# Editing a minibinder against a SnoaL-like domain-containing protein

The target is a SnoaL-like domain-containing protein.

Target sequence: MAAEGVPAAREALLRRMYEVFSTDERDTFVPHCLAPDVDWPNVLDGVRLHGREAVRAYWARQFAAGHPLVRLEALRPDDGDAVVATVRLGMRDAEDDHWAGTVEHVYRFGGDGLVTRMDVRAAASDA

Starting binder sequence: MSEKQKEIEELIEEISKVVADFAKKGHEKEARKYGSMLMALIKKGNLPELYRDVLEEAKEVAKKLN

A model of the two together, with the target as the first chain:
């Protein structure tokens, strides 16, 4: 997976976040990746969430009504010291994993190395 | 409601109809696949172009199965 220009600590943190997202380790990893005052998108309702507990609750709701999957495909740096992840979206049912489209997750970090903000946008390869 | 959001809601409705038609005609695997793909987009992807791609694929599969 391509990650040129991304600081190693940020790459490792983001890879780990995507590895654990659809597992039982998701909530345990939150203090290791998200700032206490993290600003995170609620894509479903079109609003912003503030703080670890709001994000944890949002993710719990997503898994209560299904088994969403995320797959990190690439990382690259962006303006303002941000890191952009190219992310494939999916859903697991009882029989199979089903993969749909790709989005970009744009991450900003604080001085302690934790994520302070994420934004979702269309993938860069959009024609 | 924005123009983009109206388009998304229309696309969701169209995809849902194709999924329902798969289920009605006994194409349970196709209904499950496209229903799951739709849910993935609703939860995390909510962008019109992603919905358009799913709808196009679902319609092509439906034509092949008729």

All structures here are predicted, and every binding outcome is computed from them rather than measured.

1. The first variant combines Arg32→Lys and Glu49→Trp. Binder Arg32, in helix 2, forms a salt bridge with target Asp93, while Glu49, in helix 3, rests against target Ala122. Per the model, binding moves downward relative to the starting design, which remains the current lead. The variant cannot be placed reliably on the target, so its contacts are unknown. Lysine keeps the charge but may not reproduce the reach and geometry of arginine.

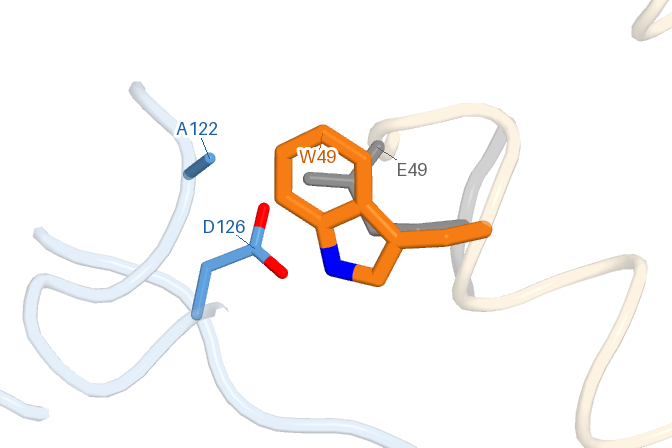
Glu49→Trp, overlaid on the earlier pose, with the old side chain gray, the new one orange, and target Ala122 and Asp126 blue. The close-ups each come from a single predicted structure, whose polar contacts are dashed; the text goes by what most predictions agree on, which may be fewer bonds.

2. Arg32→Lys now accompanies Ser36→Trp, at a helix 2 position lying against target Met91 and His98. With the current lead as the baseline, the pair lowers predicted affinity. No dependable binding arrangement emerges. Tryptophan may be too bulky for the space serine occupies, although the lysine could also be responsible.

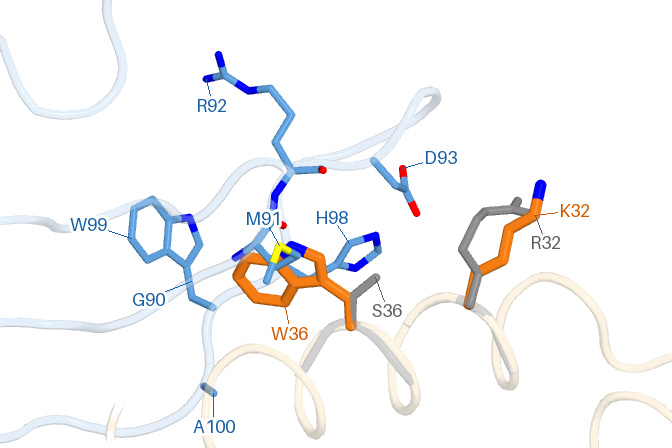
Ser36→Trp and Arg32→Lys, overlaid on the earlier pose near target Met91, Asp93 and His98.

3. Arg32→Tyr and Met37→Gln replace the salt-bridging arginine and a helix 2 methionine that touches target Ala100. Here is what the edits do in the model: they lower affinity. The binder's placement is uncertain, but tyrosine cannot form a salt bridge, and polar glutamine may suit alanine's methyl group less well than methionine does.

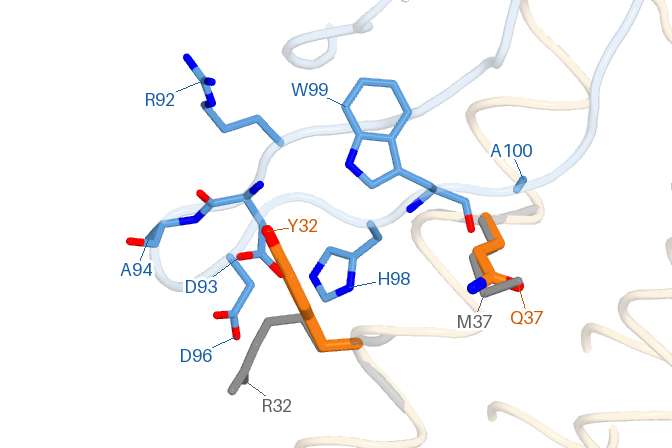
Arg32→Tyr and Met37→Gln, overlaid on the earlier pose near target Asp93, Trp99 and Ala100.

4. This variant carries Lys33→Ile, Ile42→Val and Glu49→Arg. In binder helix 2, Lys33 grazes target His98 and Ile42 grazes target Leu44; Glu49 meets target Ala122. Relative to the current lead, modelled binding moves downward. Without a trustworthy structure, the charge changes cannot be separated from the shortening at position 42.

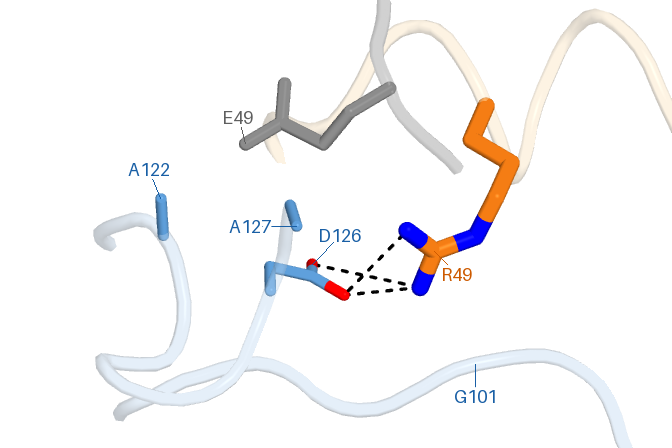
Glu49→Arg with target Ala122, Asp126 and Ala127.

5. Met37→Ile and Glu49→Arg alter the binder residues touching target Ala100 and Ala122, respectively. Against the current lead, they lower predicted affinity. The model finds no convincing fit. Isoleucine, branched close to the backbone, may adapt less readily than methionine, but the charge reversal is an equally possible cause.

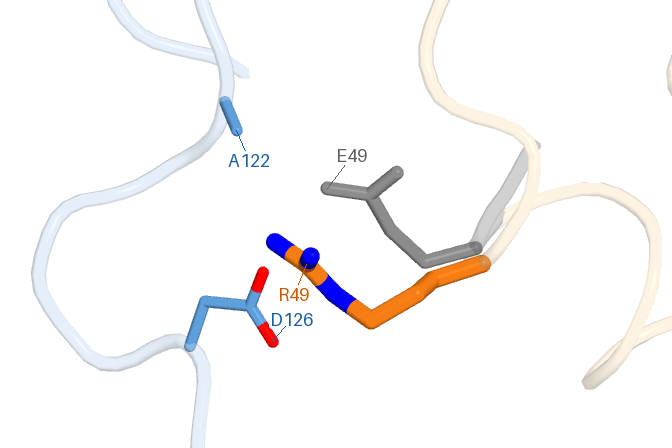
Glu49→Arg, overlaid on the earlier pose near target Ala122 and Asp126.

6. Ile42→Val is paired with Leu50→Phe. Binder Ile42 only brushes target Leu44, and Leu50, in helix 3, skims target Gly101, Thr102 and Val103. The computed effect on this binder is lower affinity. Its orientation is unresolved; one possibility is that a rigid aromatic ring fits poorly beside this target strand.

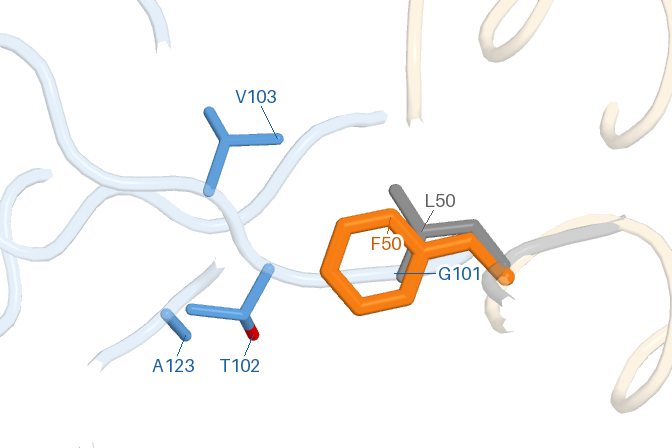
Leu50→Phe, overlaid on the earlier pose near target Gly101, Thr102 and Val103.

7. Lys33→Leu, Ser36→Arg and Glu49→Asp come together. Binder Lys33 lightly touches target His98, Ser36 sits against target Met91 and His98, and Glu49 contacts target Ala122. Per the model, binding falls below that of the current lead. The new contacts cannot be read reliably. Arginine, like tryptophan earlier, may crowd position 36, though neither is tested alone.

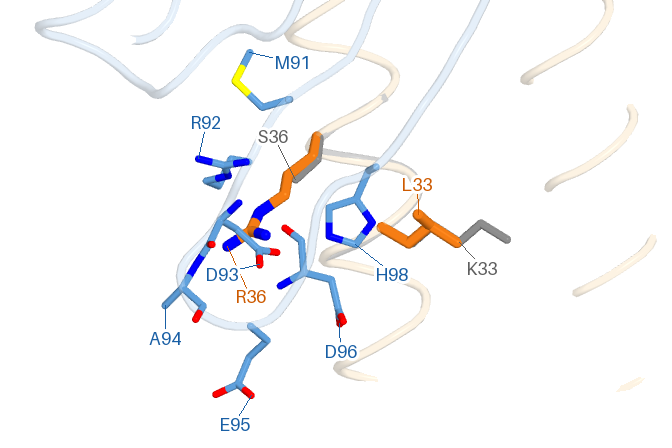
Ser36→Arg and Lys33→Leu, overlaid on the earlier pose near target Met91, Asp93 and His98.

8. Met37→Val and Glu49→Asp shorten the binder side chains that meet target Ala100 and Ala122. With the current lead as the baseline, the edits lower expected affinity. The complex is poorly defined, so it is only an inference that the shorter residues fail to reach their partners.

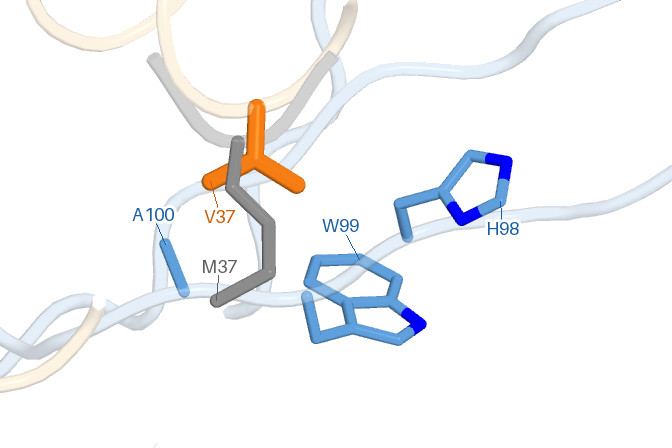
Met37→Val with target His98, Trp99 and Ala100.

9. Met39→Gln and Ala40→Asp change neighbours in helix 2, where Met39 grazes target Met91 and Ala40 lies against target Gly90. Here is their predicted effect: affinity drops. No reliable placement results. Alanine facing glycine lets a helix approach a strand closely, probably leaving little room or water for a charged aspartate.

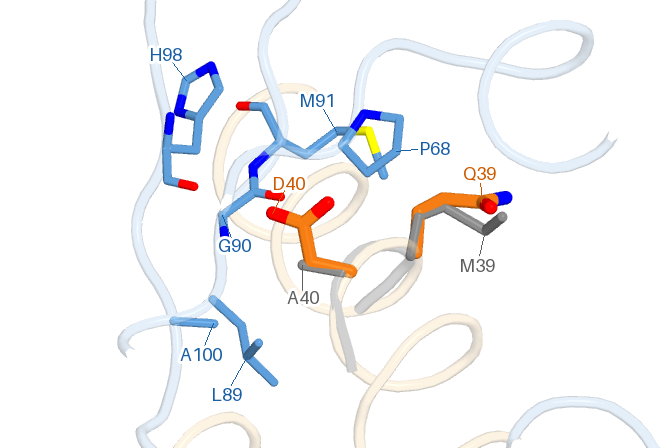
Ala40→Asp and Met39→Gln, overlaid on the earlier pose near target Pro68, Gly90 and Met91.

10. Met37→Tyr and Asn46→Tyr replace the methionine on target Ala100 and a binder loop residue resting on target Val43. Modelled binding moves downward from the current lead, still the starting design. The structure is too uncertain to explain why, although either ring could be difficult to accommodate.

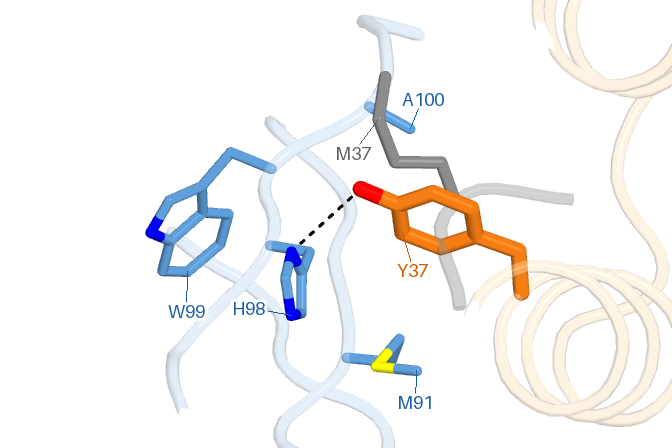
Met37→Tyr with target Met91, His98, Trp99 and Ala100.

11. Lys43→Leu is paired with Asn46→Gly. Binder Lys43, in helix 2, contacts target Pro68 and Met91 and hydrogen-bonds to target Gln62 through both backbone and side chain; Asn46 rests on target Val43. Against the current lead, the pair greatly raises predicted affinity, and both edits are carried forward. Leu43 keeps the backbone hydrogen bond and nestles against target Gln62, Ala65 and Pro68, while Gly46 only grazes target Val43. Binder Met39, Lys44 and Leu50 gain packing with target Met91, Pro68 and Val103, respectively. Leucine plausibly suits this largely nonpolar patch, and glycine may let the loop turn so that the helices settle closer. Their shares cannot be separated.

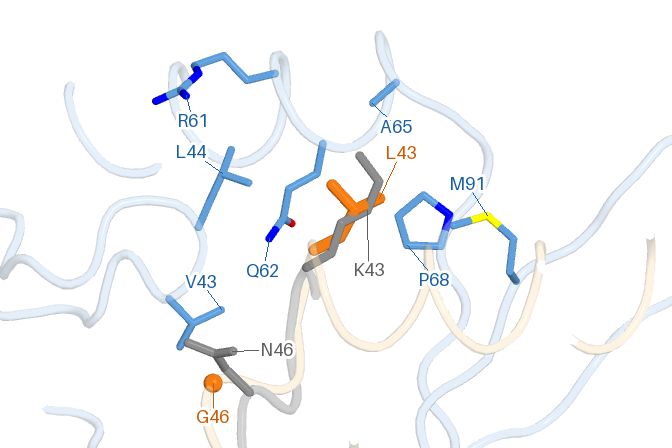
Lys43→Leu and Asn46→Gly with target Val43, Gln62, Ala65 and Pro68.

12. Met39→Leu and Gly45→Ser both fall in helix 2. Binder Met39 now lies against target Met91, and Gly45 skims target Val43, Leu89, Val103 and Val120. Here is what the edits do in the model: they raise affinity, making this variant the current lead. Leu39 and Ser45 keep their predecessors' contacts, while binder Ala40 gains target Met91 and Lys44 loses target Val70. These shifts do not clearly explain the gain; replacing flexible glycine may steady the helix.

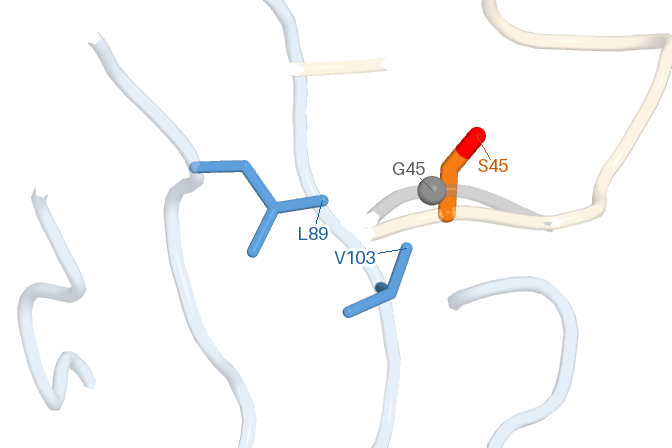
Gly45→Ser with target Leu89 and Val103.

13. Gln5→Lys accompanies Leu47→His. Binder Gln5, in helix 1, brushes target Asp45 and Gly46, while loop residue Leu47 leans on target Val103, Arg121 and Ala122. Per the model, binding moves downward, and the current lead stands. His47 gains a hydrogen bond to the backbone of target Ala122 but loses target Val103, and Lys5 merely grazes target Asp45. Binder Lys44 regains target Val70, yet Leu43 loses target Ala65 and Leu50 loses target Val103. The lost nonpolar packing probably outweighs the gains.

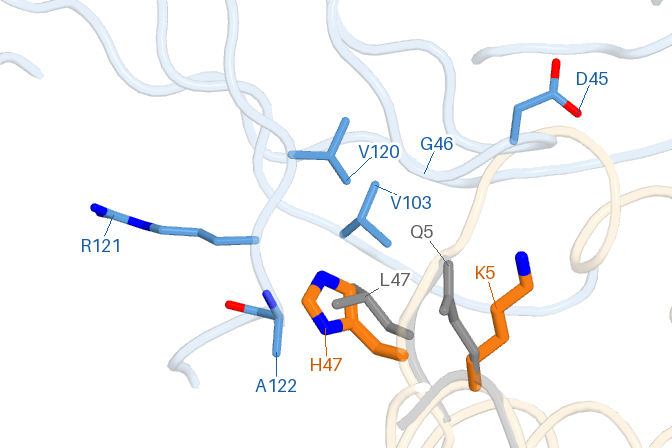
Leu47→His and Gln5→Lys with target Asp45, Val103, Arg121 and Ala122.

14. This variant carries Lys17→Glu, Lys44→Leu and Leu50→Asn. Binder Lys17, in helix 1, has no consistent target partner. Lys44, in helix 2, touches target Phe21, Pro68 and Leu89 and hydrogen-bonds to target Gln62; Leu50 rests on target Gly101 and Val103. With the current lead as the baseline, the edits raise predicted affinity, and all are kept. Leu44 retains the nonpolar contacts without the hydrogen bond, Asn50 trades packing for a hydrogen bond to the backbone of target Thr102, and Glu17 stays out of steady contact. Leucine may avoid the cost of holding a charge in hydrophobic surroundings, but no single edit can be credited.

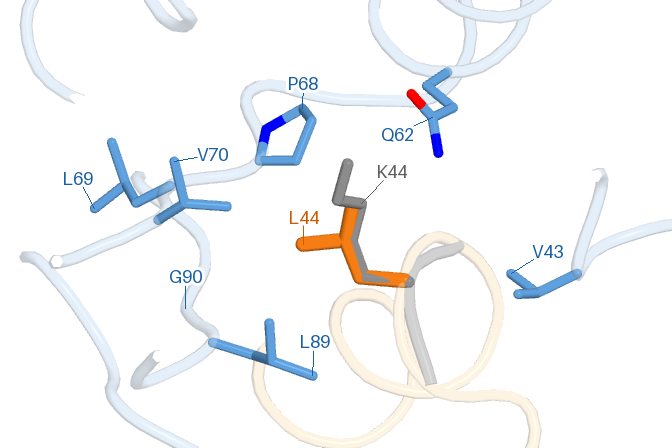
Lys44→Leu with target Gln62, Pro68, Val70 and Leu89.

15. Arg32→Met is paired with Ala40→Glu. Binder Arg32 now forms salt bridges with target Asp93, Glu95 and Asp96, and Ala40 fits against target Gly90 and Met91. The computed effect is much lower affinity, so neither edit is kept. The binder has no dependable placement. Methionine cannot pair with the acidic loop, and glutamate, like aspartate earlier, probably forces bulk and charge into a tight space.

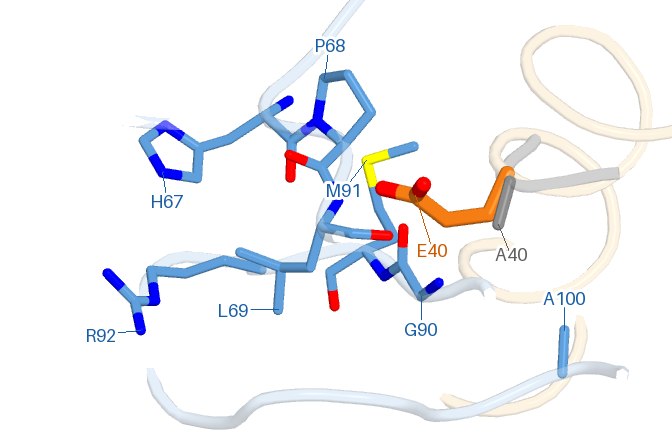
Ala40→Glu, overlaid on the earlier pose near target Pro68, Gly90 and Met91.

16. Arg32→His and Leu43→Ser replace the arginine at the target's acidic loop and the leucine against target Gln62, Ala65 and Pro68. Relative to the current lead, modelled binding moves downward, and the edits are dropped. His32 only brushes target Asp93 and His98, with no salt bridges. Ser43 keeps the backbone hydrogen bond to target Gln62 but loses the packing. Histidine, shorter and mostly neutral, and serine, small and polar, may both contribute to the decline.

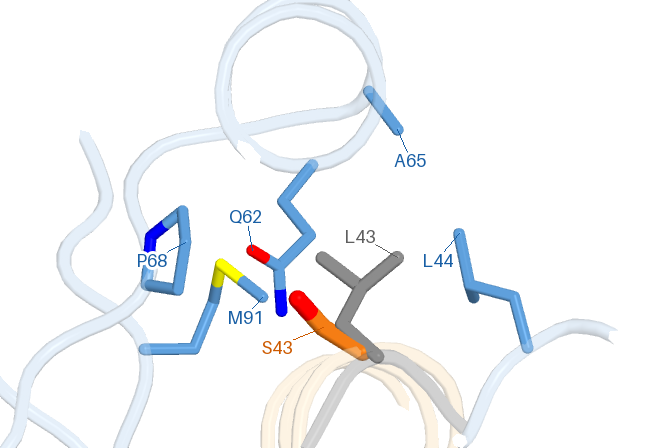
Leu43→Ser with target Gln62, Ala65 and Pro68.

The best design overall is variant 14, predicted to bind far better than the start and with a confidently modelled interface. It carries Lys17→Glu, Met39→Leu, Lys43→Leu, Lys44→Leu, Gly45→Ser, Asn46→Gly and Leu50→Asn.

Final binder sequence: MSEKQKEIEELIEEISEVVADFAKKGHEKEARKYGSMLLALILLSGLPENYRDVLEEAKEVAKKLN

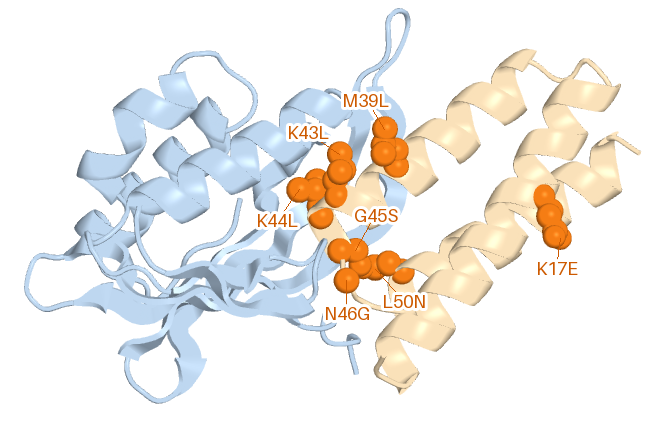
The final complex, with the target pale blue, the binder pale orange and side chains that differ from the start as orange spheres.

The predictions favor a binder whose helix 2 presents a mostly nonpolar face. Leucine at position 43 covers target Gln62, Ala65 and Pro68; at 44 it meets target Phe21, Pro68 and Leu89; and at 39 it rests on target Met91. Binder Met37 and Leu41 cover target Ala100, and loop residue Leu47 extends the packing to target Val103 and Val120 through Ala122. Key polar residues have specific partners: Arg32 faces the target's acidic loop, and Asn50 reaches the backbone of target Thr102. Small residues are favored at binder positions 36, 40 and 46.

Because every variant combines edits, these preferences remain inferences. Within that limit, the predictions argue against replacing Arg32 or Met37, enlarging Ser36, putting an acidic residue at position 40, or exchanging Leu43 or Leu47 for a polar side chain.